# Mutating a minibinder against a DUF2153 protein

Our target is a DUF2153 domain-containing protein from the TACK group.

Target sequence: MSSSEPLFLRNLSEWVEEQKKILRALKQSEKELEDADRLMLVLAARVACYHISRTIRGFESWLQNPLVIGLMPMEMVREMQKKLWEIMYTLIEYDIKHTSDYQGYLKKALSEQKLPSLLFQVREEKRRPPQLPYML

Starting minibinder: SLEKVQSYFKKSPKFLPVLFLLEMGKKDAAIEFLEQLLEEADKYDDEDFTEEEREDAYELIEYIKSQ

Modelled complex:
């Protein structure tokens, strides 16, 4: 059998590509919603980034599971980590740009003395779960 | 045979290790991994382990036992 890639690595690659698509869509939405509620956009982006990070952490803990750690050849470990690093790098790049864009909005809001309105909006609409340190 | 397991992974990334273990021919380890997921979710009332994921874990265990 000439399986060029194990199924789990192929499925991991597909997951990585899907997350990259989500991040690109969020980036495009940020441009389209510049005149809209910026705070709600920030919260939505944070939730998306949080879920991706949590899933990456889950994959990393997989390598430490005694049922797995002794069975995975080093080549597979390297490939898995390469794919996880790919999405981790993409996530970091997105987070830096997103945060920088939000900082620019805050500077403008401060100069226009509109900041209190944004804070009230956050208080009333924050029904999403808070950021959790670890989710399995 | 592994296509069914792949469908579970598409719904929840938590099941990726099951695909690996089955691909390596380790059915008993795959079942034990699933039992670990269920036990951890029960013990800590894990909010991120949904009722659907719990049902999928039970279904996967029965599927693997049946081959």
């Amino acid at each position: 059998m000439s399986s060029s890639e194990p199924l789990f690595l192929r499925n991991l690659s597909e997951w990585v590509e899907e997350q990259k698509k989500i991040l690109r869509a969020l980036k495009q939405s940020e441009k389209e919603l510049e005149d809209a509620d910026r705070l709600m956009l920030v919260l939505a982006a944070r939730v998306a980034c949080y879920h991706i990070s949590r899933t990456i952490r889950g994959f990393e803990s997989w390598l430490q599971n005694p049922l797995v750690i002794g069975l995975m050849p080093m080549e597979m470990v390297r490939e898995m980590q390469k794919k996880l690093w790919e999405i981790m790098y993409t996530l970091i790049e997105y987070d830096i740009k997103h945060t920088s864009d939000y900082q620019g909005y805050l500077k403008k809001a401060l100069s226009e003395q509109k900041l209190p309105s944004l804070l009230f909006q956050v208080r009333e609409e924050k029904r999403r779960p808070p950021q959790l340190p670890y989710m399995l | 045979s592994l296509e069914k397991v792949q469908s579970y992974f598409k719904k929840s990334p938590k099941f990726l290790p099951v695909l690996f273990l089955l691909e390596m021919g380790k059915k008993d380890a795959a079942i034990e991994f699933l039992e670990q997921l269920l036990e951890e979710a029960d013990k800590y009332d894990d909010e991120d382990f949904t009722e659907e994921e719990r049902e999928d874990a039970y279904e996967l265990i029965e599927y693997i036992k049946s081959q």

Every structure and every change in binding we discuss is predicted, not measured.

## 1. Q6H, P17K and E23S

The starting design is our baseline. Its Gln6 touches target Leu7 and hydrogen-bonds to Asn11, while its Pro17 rests against target Trp62. Its Glu23 hydrogen-bonds to the backbone of target Leu7 and Phe8.

With Q6H, P17K and E23S, the binder is predicted to hold the target far less firmly, and no reliable pose emerges. Serine may be too short to reach that backbone, but we cannot single out one mutation.

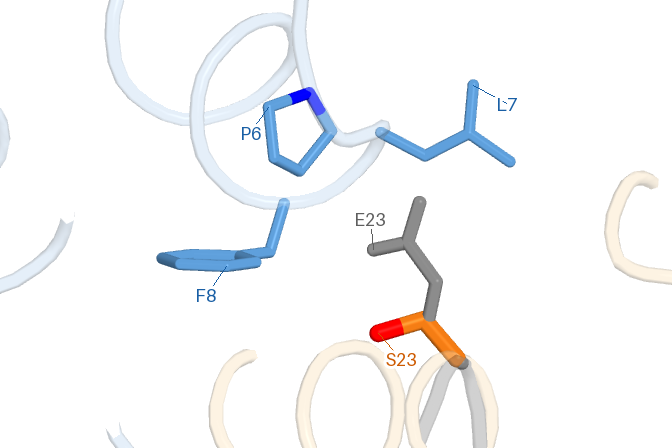
E23S, overlaid on the baseline pose near target Pro6, Leu7 and Phe8, with the old side chain gray, the new one orange and target residues blue. Here and below, any dashes link polar atoms that lie close in one sampled model; a bond that most other predictions lack is treated as absent in the text.

## 2. P13L

Pro13, in the binder's second helix, sits against target Thr55 and Phe59.

With P13L, predicted binding deteriorates versus the baseline. The complex is too uncertain for us to read contacts. Perhaps leucine's branched end fits poorly where the compact proline ring sat.

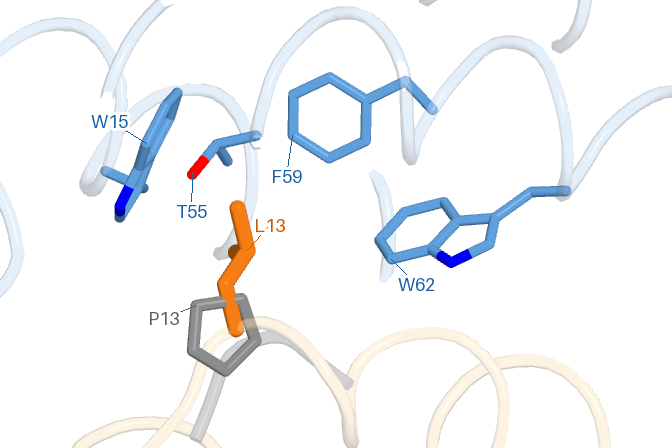
P13L beside target Trp15, Thr55, Phe59 and Trp62.

## 3. D46W

Asp46 lies in a binder loop and has no lasting contact with the target.

Relative to the baseline, D46W is predicted to bind about the same. The tryptophan reaches Pro130 and Leu136 in the target's tail, which may be too mobile to reward the contact. We keep aspartate.

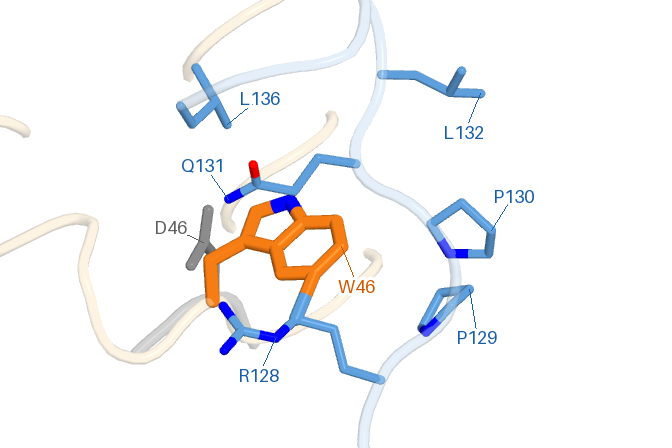
D46W, with the old binder overlaid on the new pose, near target Pro130, Leu136 and their neighbors.

## 4. Q6E, M24Y and K26Q

Binder Gln6 hydrogen-bonds to target Asn11. Met24, in the second helix, only grazes target Leu71, and the binder's loop residue Lys26 leans on that same leucine.

Against the baseline, Q6E with M24Y and K26Q comes out stronger in the prediction, so we carry all three forward. Glu6 keeps the hydrogen bond and adds a salt bridge to target Arg10. Tyr24 reaches target Phe8 and Met76, and Gln26 stays on Leu71. Both charge pairing and extra hydrophobic burial could contribute.

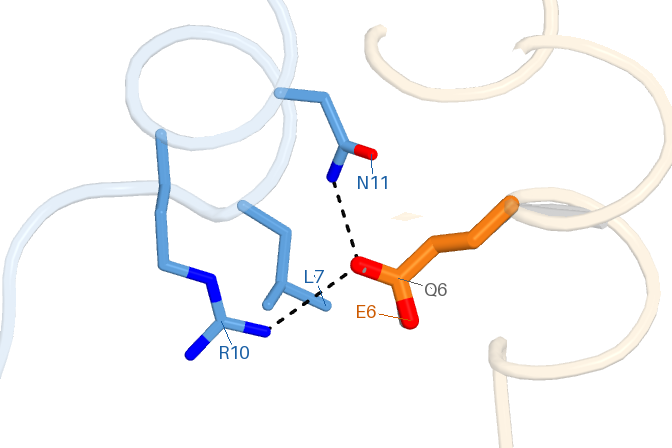
Q6E with target Leu7, Arg10 and Asn11.

## 5. P13E and L21F

Binder Pro13 touches target Thr55 and Phe59. Farther along the helix, Leu21 just brushes target Leu67, Val68 and Leu71.

With P13E and L21F, the binder is expected to hold the target about as firmly, and the baseline stands. Glu13 keeps proline's partners, so this position can take a longer side chain, at least in this pairing. Phe21 settles against the residues leucine brushed, but binder Phe20 loses target Val68. Gains and losses may cancel.

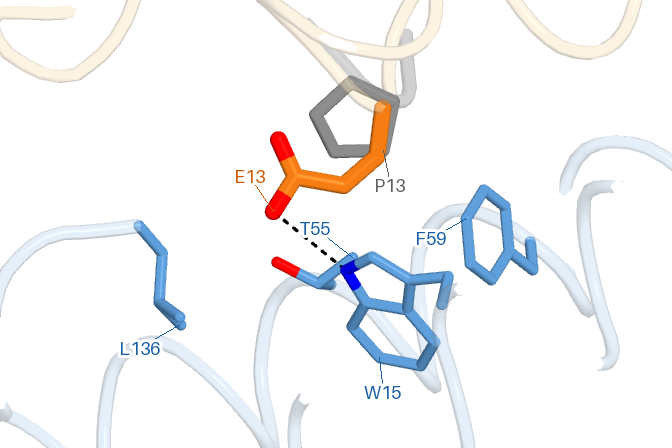
P13E with target Trp15, Thr55, Phe59 and Leu136.

## 6. P13T, L16V and D48E

Again we change binder Pro13, next to target Thr55 and Phe59. Leu16 nestles among target Phe8, Leu12, Phe59 and Trp62, and the binder's loop residue Asp48 forms a salt bridge with target Arg54.

With P13T, L16V and D48E, computed binding deteriorates sharply versus the baseline. Thr13 adds target Trp15 and Glu48 keeps the bridge, while Val16 falls short of target Leu12. An underfilled pocket is plausible, as is helix strain from beta-branched threonine and valine, but neither is isolated here.

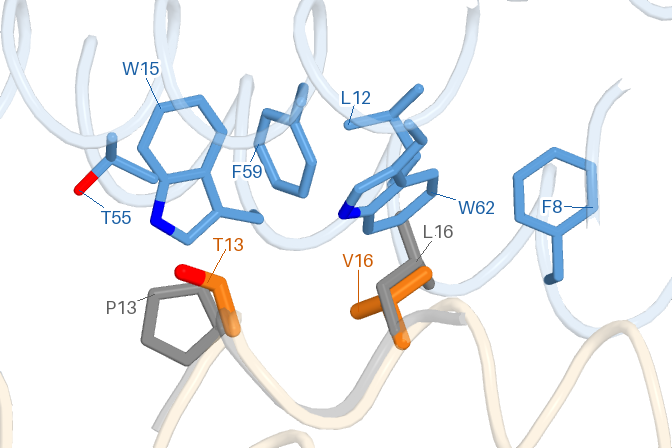
L16V and P13T among target Phe8, Leu12, Trp15, Thr55, Phe59 and Trp62.

## 7. F20M

Phe20, in the binder's second helix, lies against target Phe8, Val68, Leu71, Met72 and Met76.

Relative to the baseline, F20M is expected to bind about equally well, and we retain phenylalanine. Met20 keeps target Phe8 and Met72, gives up the others and finds Met80. Binder Tyr24 shifts from target Met76 to Met72 and Pro73, and binder Phe33 meets target Trp62. This hydrophobic patch seems able to accommodate a flexible chain as well as a ring.

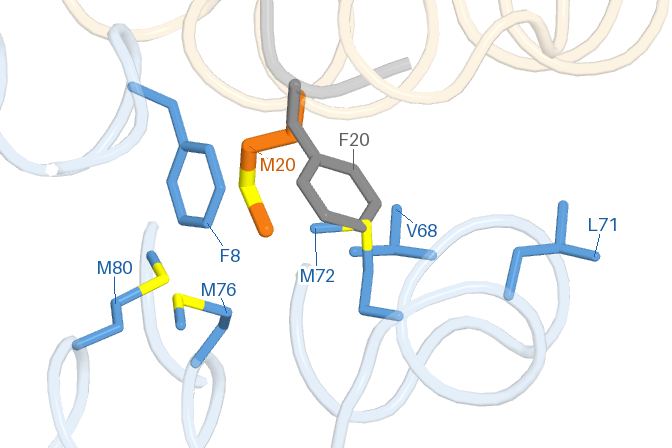
F20M with target Phe8, Val68, Leu71, Met72, Met76 and Met80.

## 8. L2F and L16F

Leu2, in the binder's first helix, touches target Leu7. Binder Leu16 occupies the pocket formed by target Phe8, Leu12, Phe59 and Trp62.

Set against the baseline, L2F with L16F is predicted to be weaker. Yet Phe2 still touches target Leu7, and Phe16 adds target Asn11 and Trp15 to its partners. The larger ring may crowd the pocket, although L2F could also be responsible. More contact need not mean a better fit.

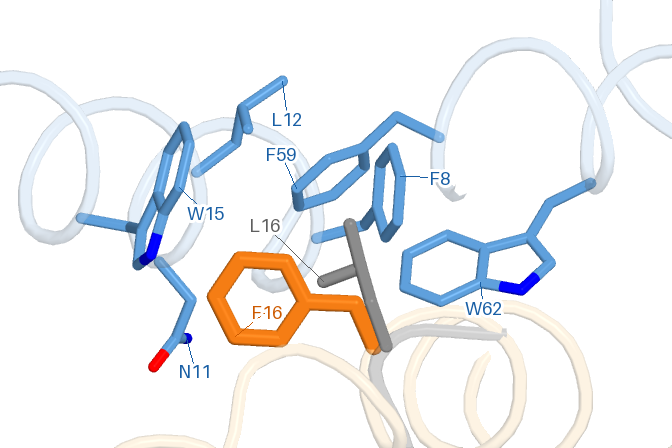
L16F among target Phe8, Asn11, Leu12, Trp15, Phe59 and Trp62.

## 9. Q26E

The binder's loop residue Gln26 rests on target Leu71.

With Q26E, the modelled binder holds the target about as firmly, so glutamine stays. Glu26 makes the same contact. That contact probably depends on the side chain's carbon stem, with little regard for the charge at its tip.

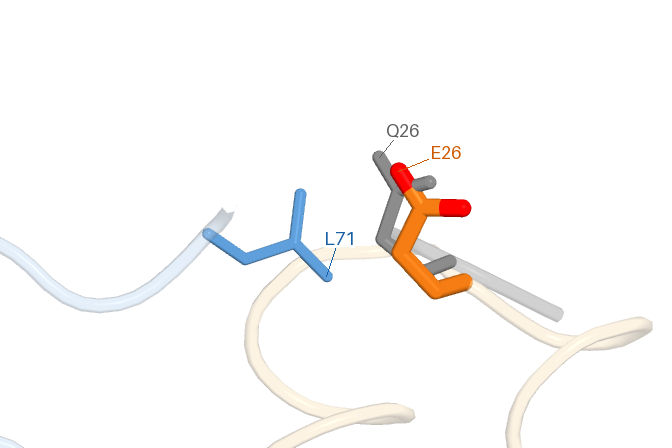
Q26E beside target Leu71.

## 10. E23V

Binder Glu23 touches target Pro6 and Leu7 and hydrogen-bonds to the backbone of Leu7 and Phe8.

With E23V, predicted binding falls far below the baseline, and the binder has no dependable placement. Backbone NH groups at the start of a helix lack partners, and a carboxylate caps them well. Valine cannot, which likely removes an anchor. The serine in candidate 1 may have lost the same anchor.

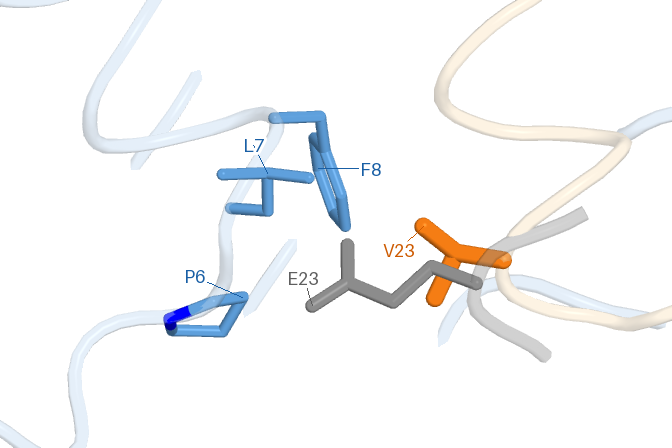
E23V near target Pro6, Leu7 and Phe8.

## 11. E32M

Glu32, in the binder's third helix, touches target Leu67.

Relative to the baseline, E32M is computed to bind much the same, and we leave it behind. Met32 also touches that leucine. The contact may be too peripheral for a greasier side chain to matter.

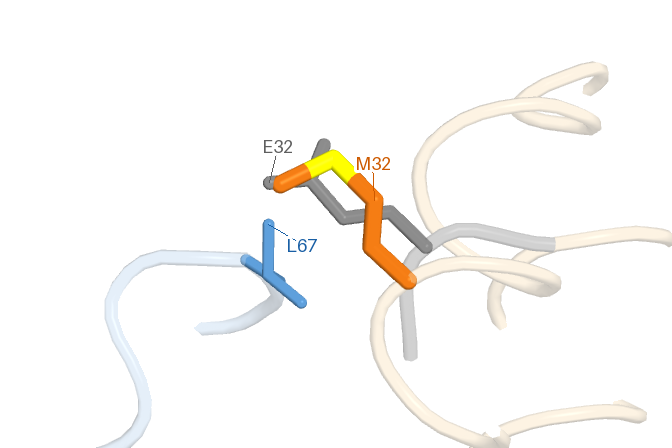
E32M beside target Leu67.

## 12. L16K and E47F

Binder Leu16 is surrounded by target Phe8, Leu12, Phe59 and Trp62. Glu47, in a binder loop, has no persistent target partner.

Versus the baseline, L16K with E47F is far weaker in the prediction, and we get no trustworthy pose. Burying a charge among hydrophobic residues is costly, so lysine is the likelier cause, though E47F is not tested alone.

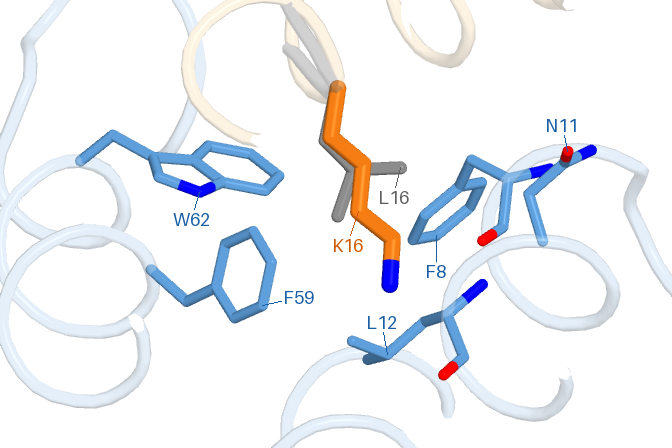
L16K, overlaid on the baseline pose, among target Phe8, Asn11, Leu12, Phe59 and Trp62.

## 13. L21Y and E40D

Binder Leu21 only skims target Leu67, Val68 and Leu71. Glu40, in the binder's third helix, makes no consistent contact.

With L21Y and E40D, the binder is predicted to hold the target more firmly, and this becomes our baseline. Tyr21 lies against target Trp62, Leu67 and Val68 and hydrogen-bonds to Trp62, while Asp40 touches target Met135. Elsewhere, binder Phe33 gains target Trp62 as Leu16 loses it, and binder Asp46 pairs with target Arg54.

Tyrosine's hydroxyl offers a bond that the phenylalanine in candidate 5 cannot make. That may explain the gain, but each comes with a second mutation.

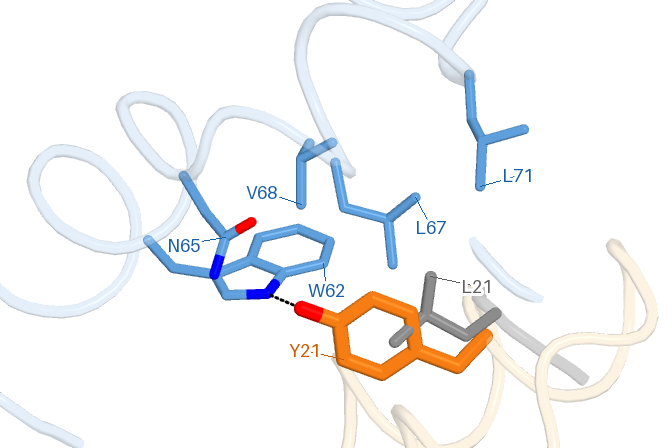
L21Y with target Trp62, Asn65, Leu67, Val68 and Leu71.

## 14. Y21L and Y24M

Binder Tyr21 hydrogen-bonds to target Trp62 and touches Leu67 and Val68, while binder Tyr24 contacts target Met76. Both return to their starting residues.

With Y21L and Y24M, computed binding deteriorates versus the baseline. Leu21 and Met24 make only glancing contact, and the hydrogen bond disappears. Since Asp40 remains, we learn that the tyrosines help as a pair, probably through their reach, without learning the share of each. We keep both.

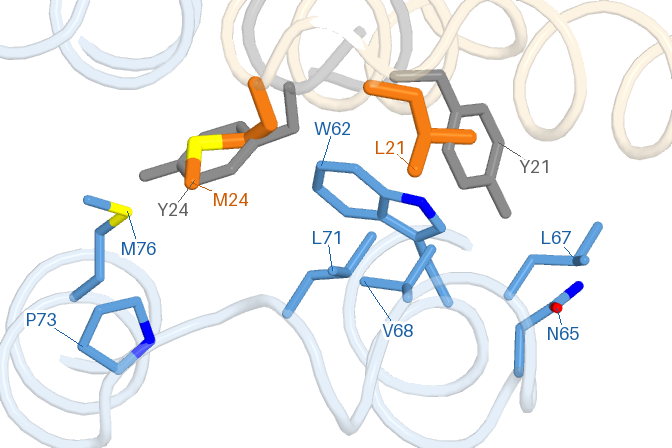
Y21L and Y24M near target Trp62, Leu67, Val68, Leu71 and Met76.

## 15. I64L

Ile64, in the binder's fourth helix, has no regular contact with the target.

Relative to the baseline, I64L is predicted to bind less well, so isoleucine stays. Leu64 is also away from the target, and the contacts offer no explanation. The binder's internal packing might be disturbed.

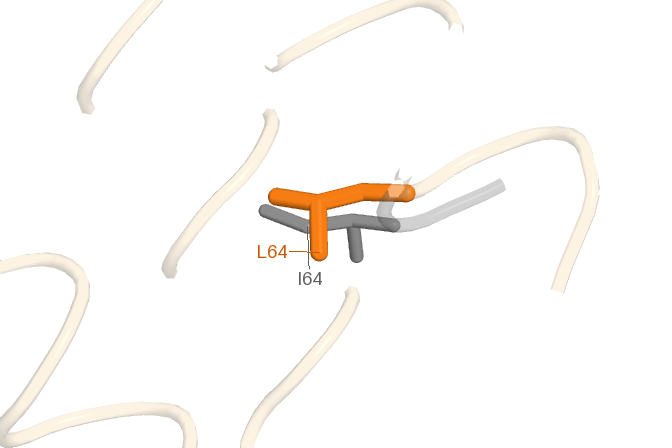
I64L, with no target residue near enough to draw.

## 16. E47P

Glu47 sits in the binder's loop between Asp46 and Asp48, without a stable target contact of its own.

E47P versus the baseline is stronger in the prediction, and we adopt it. Pro47 has no steady partner either, so direct contact does not account for the gain. Proline may stiffen the loop and help present the flanking aspartates to target Arg54.

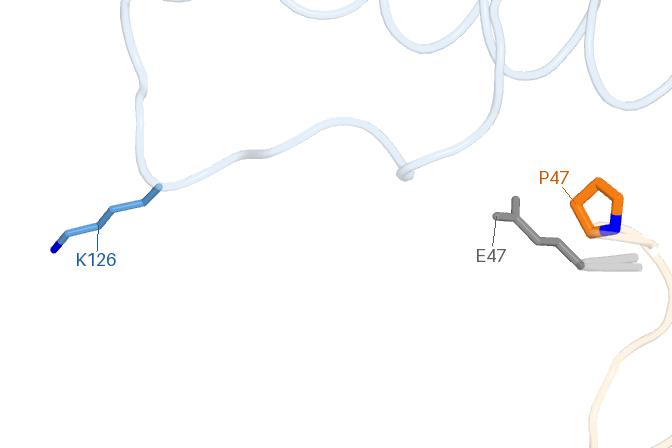
E47P with target Lys126.

## What this target wants

Candidate 16 is the best design overall, carrying Q6E, L21Y, M24Y, K26Q, E40D and E47P. It is predicted to bind far better than the start, with a confidently modelled interface.

Final minibinder: SLEKVESYFKKSPKFLPVLFYLEYGQKDAAIEFLEQLLEDADKYDDPDFTEEEREDAYELIEYIKSQ

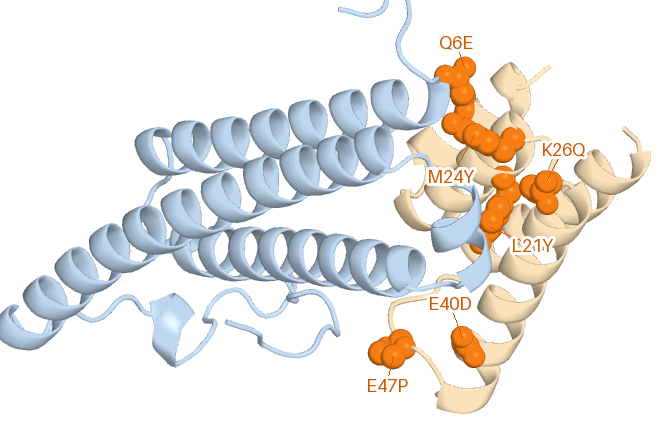
The final complex, with the target pale blue, the binder pale orange and side chains that differ from the start as orange spheres.

The predictions favor a hydrophobic face on the binder's second helix. Leu16 fits against target Phe8, Leu12 and Phe59, and every candidate replacing it, whether with a smaller, larger or charged residue, fares worse, though always alongside other mutations. Position 20 accepts phenylalanine or methionine near target Phe8 and Met72. Tyrosines at 21 and 24 extend this face, the first bonding to target Trp62 and the second covering Pro73 and Met76.

Around that core, the predictions favor well-placed polar groups. Binder Glu23 caps the target backbone at Leu7 and Phe8, and binder Glu6 bonds to target Asn11. Binder Lys10 pairs with target Glu14, and the aspartates flanking binder Pro47 pair with target Arg54.

They argue against removing the carboxylate at binder position 23, putting leucine at 13 or 64, and probably burying a charge at 16. Greasier side chains at 32 and 46 bring no predicted benefit.